User: The target is a Clostridium nitroreductase.

Target sequence: MAKEEYKRMKDKVEVVLKNYPYYLIALENPEKIEDDYKRIVNAINYVYERLDTTSKRIVDMLYYRDDWEARDIQKELMIDKNKFYDKKKKALDKFIIVLDNIC

Starting nanobody, numbered sequentially: DVQLVESGGGLVNPGGSLRLSCAASGRTSSIYYMGWFRQAPGKEREFVVAIGSGGVTFDAVSLEGRFTISRDNAKNTVYLQINSLRPEDTAVYYCASIVRPRGGFLLRADYYDYWGQGTLVTVSS

The two are predicted to dock like this:
Amino acid sequence: MAKEEYKRMKDKVEVVLKNYPYYLIALENPEKIEDDYKRIVNAINYVYERLDTTSKRIVDMLYYRDDWEARDIQKELMIDKNKFYDKKKKALDKFIIVLDNIC
Amino acid sequence: DVQLVESGGGLVNPGGSLRLSCAASGRTSSIYYMGWFRQAPGKEREFVVAIGSGGVTFDAVSLEGRFTISRDNAKNTVYLQINSLRPEDTAVYYCASIVRPRGGFLLRADYYDYWGQGTLVTVSS
Repeated sequence: MAKEEYKRMKDKVEVVLKNYPYYLIALENPEKIEDDYKRIVNAINYVYERLDTTSKRIVDMLYYRDDWEARDIQKELMIDKNKFYDKKKKALDKFIIVLDNIC
Repeated sequence: DVQLVESGGGLVNPGGSLRLSCAASGRTSSIYYMGWFRQAPGKEREFVVAIGSGGVTFDAVSLEGRFTISRDNAKNTVYLQINSLRPEDTAVYYCASIVRPRGGFLLRADYYDYWGQGTLVTVSS
């Protein structure tokens, strides 16, 4: 995948991950349930279920904790910068693969 | 506050079926999602299935669709139908509820605000 295309896909996936709770809220309206939102939530759940414990915590802290910066997460999880970004990249790559055909 | 009470656990044969119940009381109108988790001996608590107040359902893909959640609003009760039971389904099954939308993944146990005491399902081996 070209560097520019990868960056675009990564940025899109990060937006989708941040919007996960809003998709759940939207799906609570039975008159306006959109199949795309249910498919997106299912795809995110599928990847999340298969992440290791550390990667789950990284994703949780990055996208659902407004006050957590990367350095704070590294300190909390007792991992160095290289391990943090390696796990983040591997997790995002899995989300990119699964979400590519939906979004 | 919301109180949750599970029932319906027991000993079953492989290949059988079982229906668990979770009766909710208290501030039930505030319930956003209700779900089922399970915890096998020596393992972490894992997500099984959830249902939103609007009726949408989500299940763990690894469980291959053998677990179905349904709701009876008149009784403030959700049900977990477990089909094609296997020995690896032996676990304590917990009902849980989320009462406020917030950031978090539906599969995370710490996203849920209220929990029942659990009901034991044993599948003979």

All structures and outcomes here are model predictions, untested by experiment.

The first mutant has Tyr33Asn in CDR1 and Phe105Leu in CDR3. Tyr33 touches target Leu24, and Phe105 sits among target Tyr20, Ile44, Tyr48, Val59, Asp60 and Tyr64. True or false: these changes favor binding.

Expert: False; predicted binding is far weaker. Asn33 only grazes target Glu28, and Leu105 keeps just the tyrosines. Lost packing may explain it.

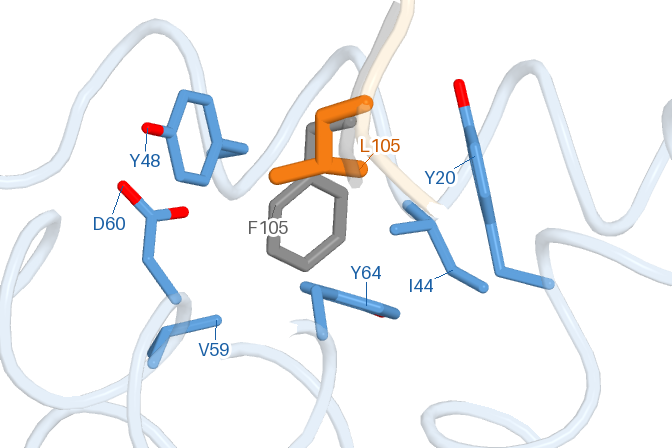
Phe105Leu near target Tyr20, Tyr48 and Tyr64, with the old side chain gray, the new orange and target residues blue. Only one of the repeated predictions is pictured each time, with dashes for its possible hydrogen bonds; the text goes by what most predictions agree on, which may be fewer bonds.

User: Next, Phe105Leu with Phe58Thr in CDR2, where Phe58 rests against target Leu27, Lys38, Val41 and Asn42. True or false: binding changes very little from the starting parent.

Expert: False; predicted binding deteriorates sharply. The nanobody has no reliable placement, so contacts cannot explain it.

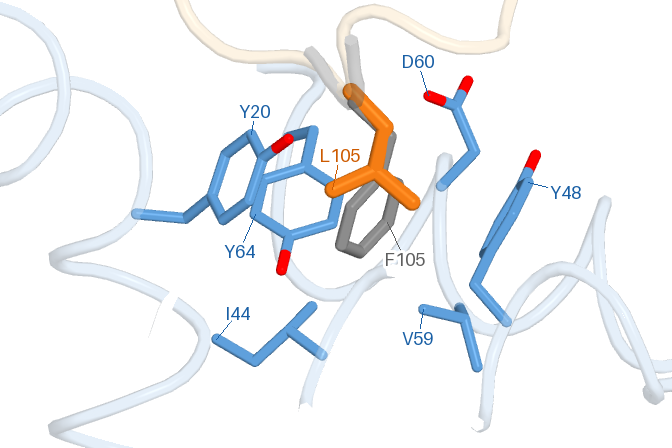
Phe105Leu with target Tyr20, Ile44, Tyr48 and Tyr64.

User: In CDR3, Leu106 touches target Leu24 and hydrogen-bonds through its backbone to Tyr20. Arg108 hydrogen-bonds to target Tyr48 and salt-bridges Asp60. Predict the outcome of Leu106Tyr with Arg108Gly.

Expert: Complex formation is predicted to be strongly disfavored. The binding geometry is uncertain, though glycine cannot supply arginine's side-chain bonds.

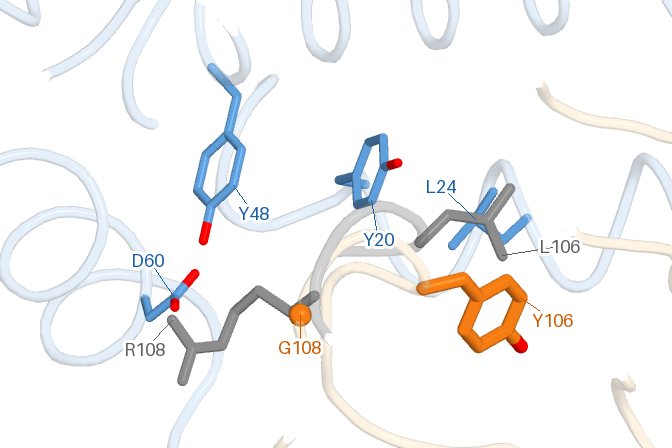
Arg108Gly and Leu106Tyr with target Tyr20, Leu24, Tyr48 and Asp60.

User: Tyr33Lys comes with Leu107Asn, whose CDR3 leucine lies against target Asn45, Tyr48 and Glu49. Stronger or weaker?

Expert: Much weaker, by prediction, with no dependable structure. Both changes put polar groups at packing positions, which may be costly.

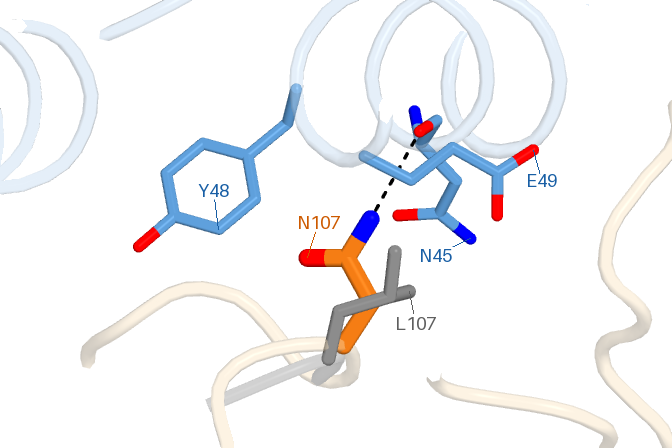
Leu107Asn with target Asn45, Tyr48 and Glu49.

User: In CDR3, Pro101 touches target Ile25, while Asp110 has no steady partner. Do Pro101Ile and Asp110Glu hurt or help?

Expert: They help predicted binding, and this mutant becomes the parent. Ile101 keeps the Ile25 contact, and Glu110 just reaches target Arg65. Hydrophobic fit or the longer acid could be responsible.

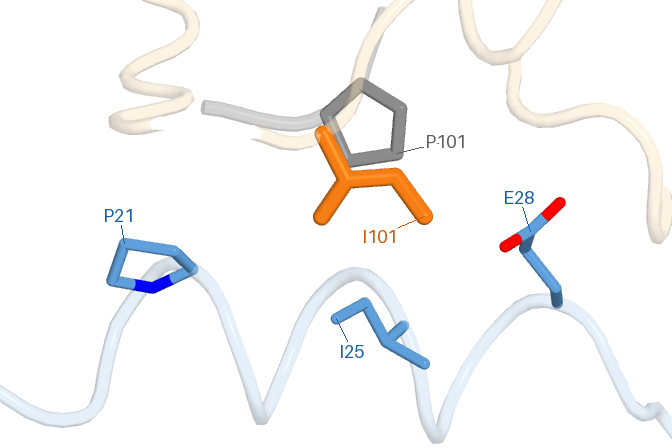
Pro101Ile with target Pro21, Ile25 and Glu28.

User: Do Phe58Val and Glu110Gln, replacing that CDR2 ring and the acid near target Arg65, improve binding, or are they a liability?

Expert: They are a large predicted liability. Val58 only skims target Val41, Asn42 and Asn45, and Gln110 has no stable contact. Valine probably leaves the ring's space unfilled.

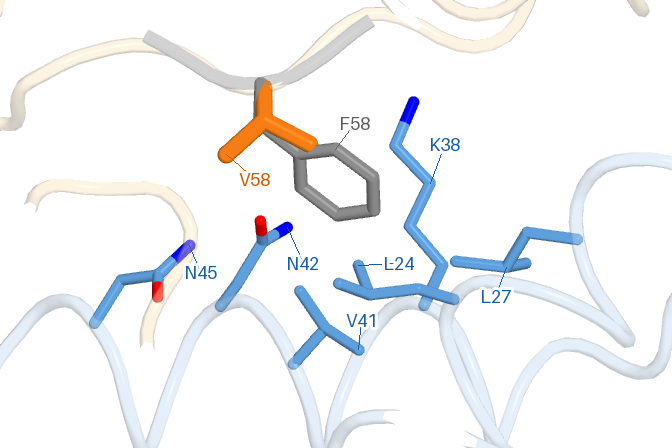
Phe58Val with target Leu27, Lys38, Val41, Asn42 and Asn45.

User: Leu107 touches target Asn45 and Tyr48, and CDR3's Tyr111 hydrogen-bonds to target Asp60 and the Tyr64 backbone. True or false: Leu107Phe with Tyr111Phe favors binding.

Expert: False; it is predicted to disfavor binding strongly. Phe107 keeps leucine's partners, but Phe111 disengages, and binder Arg108 loses its packing against Asp60. Either the added bulk or the missing hydroxyl could matter.

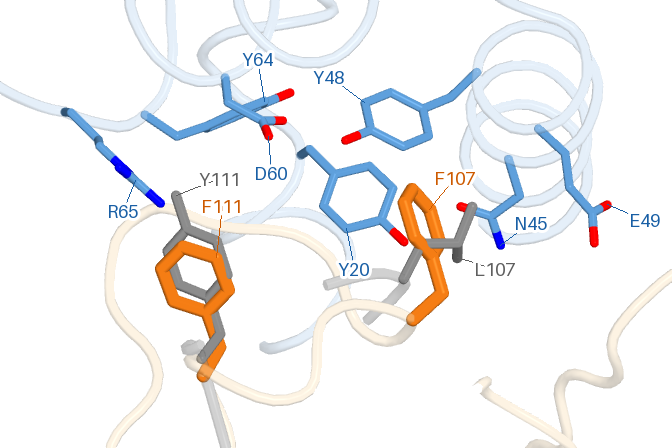
Leu107Phe and Tyr111Phe with target Asn45, Tyr48, Asp60 and Tyr64.

User: In CDR2, Val56 and Phe58 both touch target Lys38. True or false: Val56Trp with Phe58Asn changes binding very little.

Expert: False; modelled binding falls steeply. Trp56 covers target Leu27, Lys38 and Val41, while Asn58 hydrogen-bonds to Asn42 and Asn45. These plausible contacts don't explain the loss.

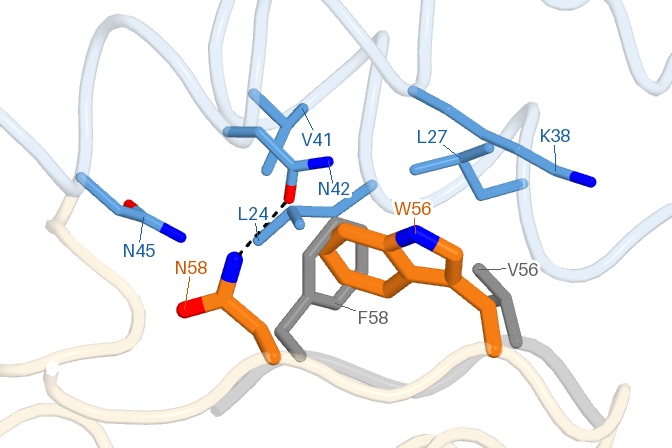
Phe58Asn and Val56Trp with target Leu27, Lys38, Val41, Asn42 and Asn45.

User: Predict the outcome of Leu107Phe with Tyr111Trp, at the same positions facing target Tyr48 and Asp60.

Expert: Complex formation is predicted to suffer greatly. Phe107 touches target Asn45 and Glu49, Trp111 finds no lasting partner, and binder Val61 loses its backbone bond to Glu49. The extra bulk may shift the nanobody.

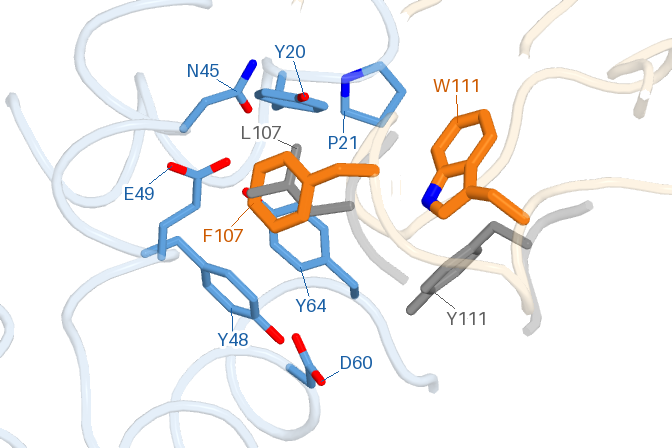
Leu107Phe and Tyr111Trp with target Asn45, Tyr48, Glu49 and Asp60.

User: CDR2's Gly54 brushes target Glu28 and Pro30, and CDR3's Gly103 brushes target Pro21 and Tyr64. Is Gly54Pro with Gly103Lys stronger or weaker?

Expert: Far weaker in the model. Yet Pro54 nestles against target Glu28, Pro30 and Ile33, and Lys103 touches Tyr64 and salt-bridges Asp66. Replacing flexible glycines may strain the loops.

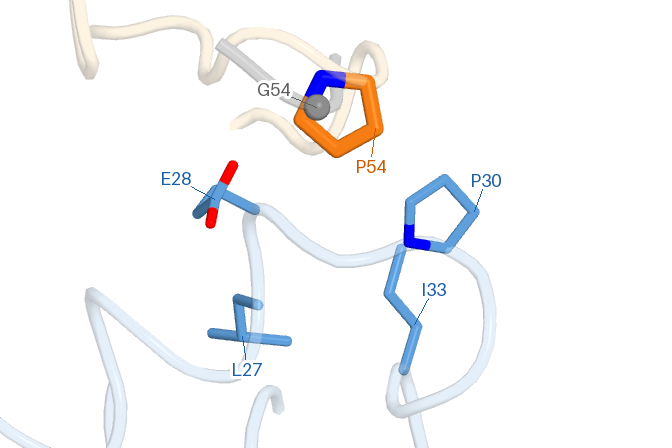
Gly54Pro with target Glu28, Pro30 and Ile33.

User: CDR2's Thr57 grazes target Lys38. Does Thr57Ser hurt or help alongside Tyr111Phe, which removes the hydroxyl near target Asp60?

Expert: Neither; predicted binding is about equal, and the parent stays. Ser57 still grazes Lys38, and Phe111 only skims target Tyr64 and Arg65. Tyr111's hydrogen bonds seem dispensable, pointing to Leu107Phe in the earlier losses.

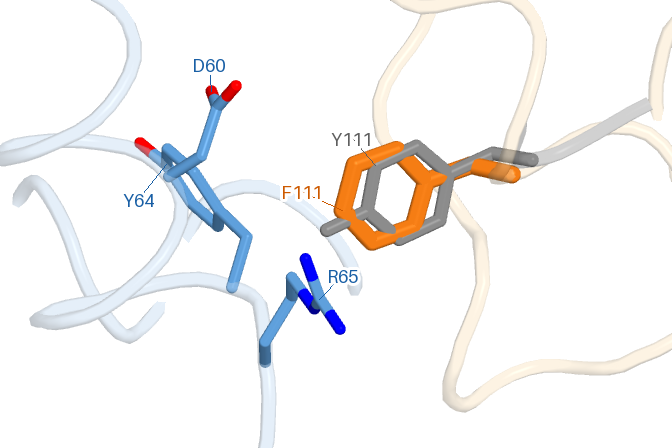
Tyr111Phe with target Asp60, Tyr64 and Arg65.

User: Phe105 touches target Tyr20, Ile44, Tyr48 and Tyr64, and Arg108 binds target Tyr48 and Asp60. Is Phe105Ile with Arg108Asn an improvement or a liability?

Expert: It improves predicted binding, giving a new parent. Ile105 keeps the tyrosines, and Asn108 hydrogen-bonds to Asp60, so neither ring nor salt bridge appears essential. Leu105 touched the same tyrosines in a poorer mutant, so shape or the accompanying changes may make the difference.

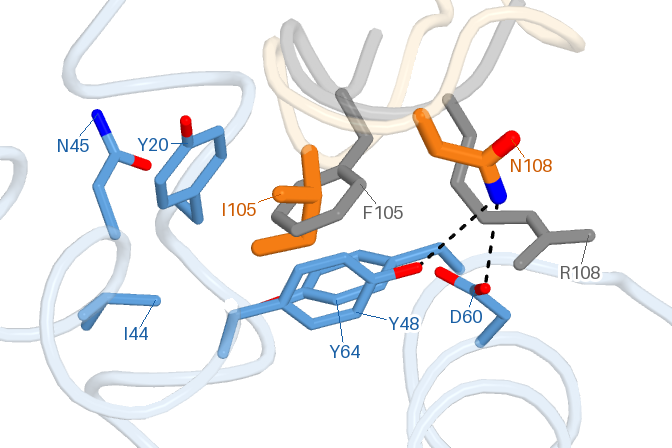
Phe105Ile and Arg108Asn with target Tyr20, Tyr48, Asp60 and Tyr64.

User: CDR1's Tyr32 touches target Leu24, Ile25 and Glu28, hydrogen-bonding to the Ile25 backbone. Phe58 still spans target Leu27 to Asn42. True or false: Tyr32Phe with Phe58Asn favors binding.

Expert: False; predicted binding is essentially unaffected, so neither is kept. Phe32 retains the packing, Asn58 hydrogen-bonds to target Asn45, and binder Tyr33 and Ser53 gain bonds to Glu28. These may offset the lost ring, casting suspicion on Val56Trp earlier, although that parent differed.

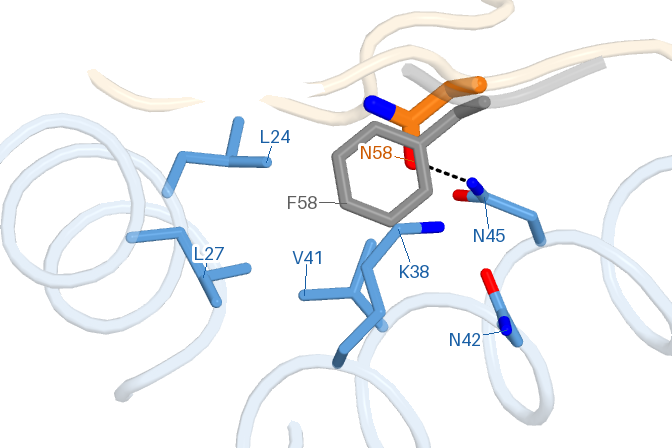
Phe58Asn with target Leu27, Lys38, Val41, Asn42 and Asn45.

User: In this parent, Gly103 brushes target Pro21, and Glu110 salt-bridges target Arg65. True or false: Gly103Ala with Glu110Gln changes binding very little.

Expert: True, as predicted, and the parent stays. Ala103 meets target Pro21 and Tyr64, while Gln110 only grazes Arg65. The bridge may be minor, or the new packing may compensate.

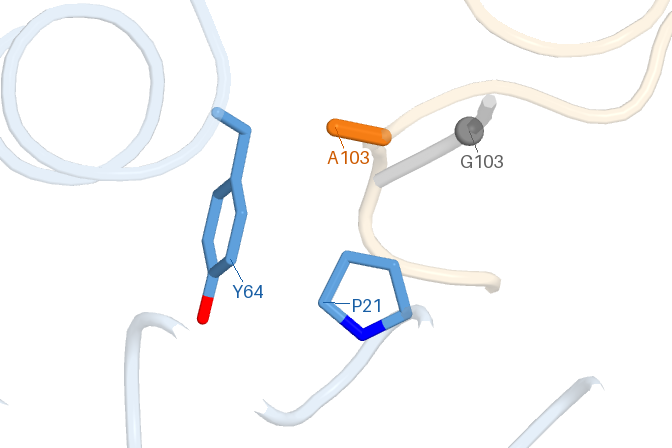
Gly103Ala with target Pro21 and Tyr64.

User: Predict the outcome of Val56Ala with Leu106Ser, shrinking the residues against target Lys38 and Leu24, respectively.

Expert: Complex formation is predicted to be heavily disfavored. Ala56 only skims target Leu27 and Ile33. Ser106 keeps the backbone bond to target Tyr20 and adds another, but leaves Leu24. That bond apparently cannot replace the lost nonpolar contacts.

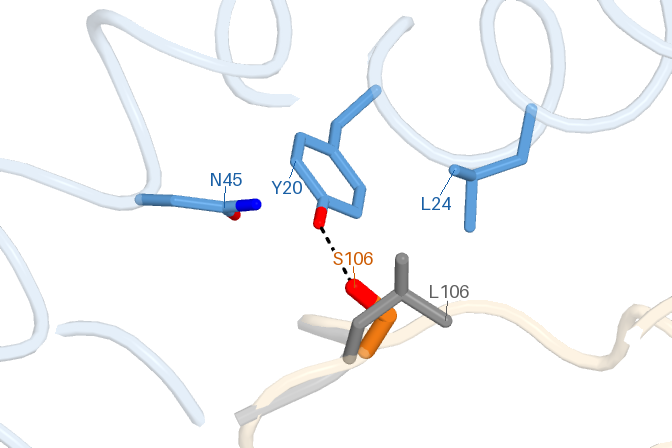
Leu106Ser with target Tyr20, Leu24 and Asn45.

User: Tyr33 touches target Leu24, and CDR2's Ser53 hydrogen-bonds to target Glu28. Is Tyr33Asp with Ser53Glu stronger or weaker?

Expert: Weaker, by prediction. Glu53 bonds to Glu28 through its backbone, but Asp33 puts a negative charge beside that acid. Repulsion and lost Leu24 packing probably contribute.

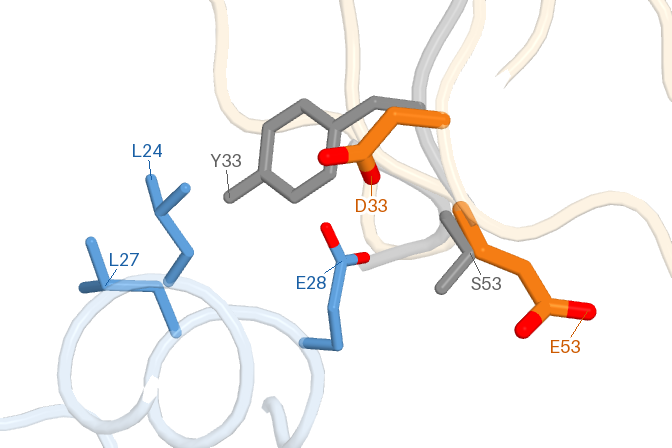
Tyr33Asp and Ser53Glu with target Leu24, Leu27 and Glu28.

User: Do Ser53Ala and Phe58Ala, removing the hydroxyl at target Glu28 and the ring at target Val41, hurt or help?

Expert: They hurt predicted binding badly. Ala53 merely brushes Glu28, and Ala58 target Asn45. CDR2 probably loses its hold, with neither packing nor hydrogen bonds in exchange.

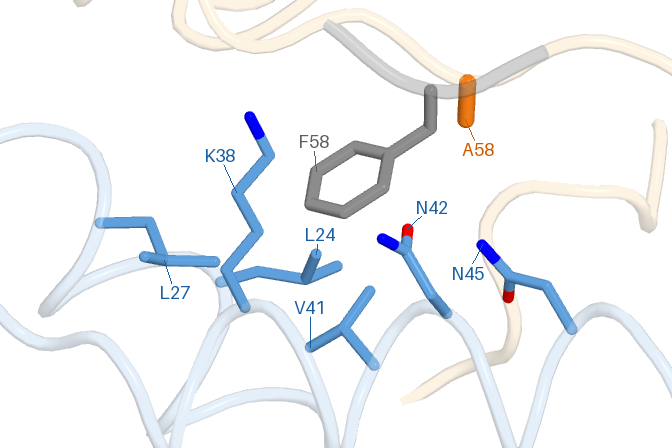
Phe58Ala with target Leu27, Lys38, Val41, Asn42 and Asn45.

User: Tyr32 covers target Leu24, Ile25 and Glu28, while Tyr111 now only grazes target Asp60, Tyr64 and Arg65. Is Tyr32Ser with Tyr111Val an improvement or a liability?

Expert: It improves predicted binding, and both changes are kept. Ser32 hydrogen-bonds to Glu28, and Val111 has no steady contact. Binder Tyr33 gains a bond to the Leu24 backbone, while Val56 reaches target Pro30 and Ile101 target Pro21. Smaller side chains may let the loops settle closer.

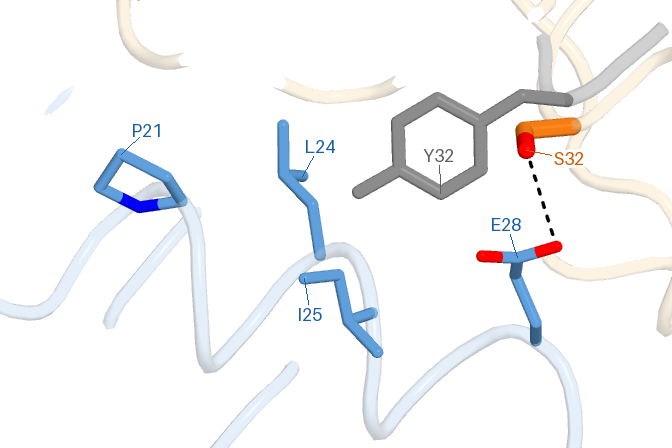
Tyr32Ser with target Pro21, Leu24, Ile25 and Glu28.

User: Which design is best overall?

Expert: That last mutant, predicted to bind far better than the start, with a confidently modelled interface. It carries Tyr32Ser, Pro101Ile, Phe105Ile, Arg108Asn, Asp110Glu and Tyr111Val.

Final sequence: DVQLVESGGGLVNPGGSLRLSCAASGRTSSISYMGWFRQAPGKEREFVVAIGSGGVTFDAVSLEGRFTISRDNAKNTVYLQINSLRPEDTAVYYCASIVRIRGGILLNAEVYDYWGQGTLVTVSS

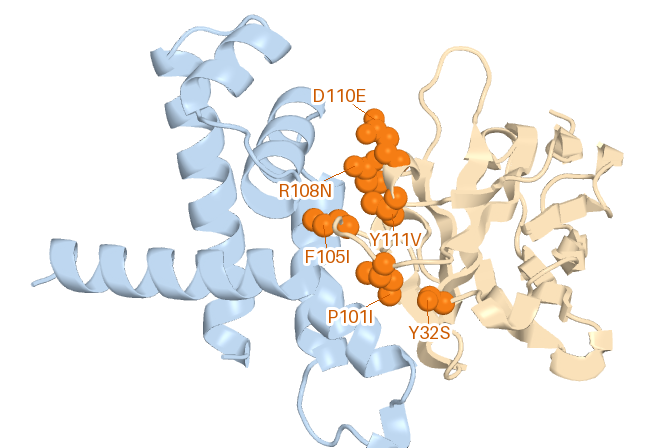
The final complex, target pale blue and binder pale orange, with changed side chains as orange spheres.

User: What does this target want from a binder?

Expert: Changes came in pairs, so individual credit is uncertain. The predictions favor aliphatic CDR3 side chains against the target's helices: Ile101 at Pro21, Leu24 and Ile25, Ile105 among Tyr20, Tyr48 and Tyr64, Leu106 at Leu24, and Leu107 at Asn45, Tyr48 and Glu49.

They also favor binder Tyr33 at target Leu24, Val56 at Pro30 and Lys38, and Phe58 at Lys38, Val41 and Asn42, though Asn58 is tolerated in one pairing.

Small polar residues suit the target's acids: Ser32 and Ser53 at Glu28, and Asn108 at Asp60. Framework Val61 and Ser62, never varied, hydrogen-bond to target Glu49, while Glu110's bridge to target Arg65 seems optional.

The predictions discourage acids near target Glu28, phenylalanine or asparagine at binder position 107, alanine, valine or threonine at 58, shrinking Val56 and Leu106 together, and pairing Pro54 with Lys103.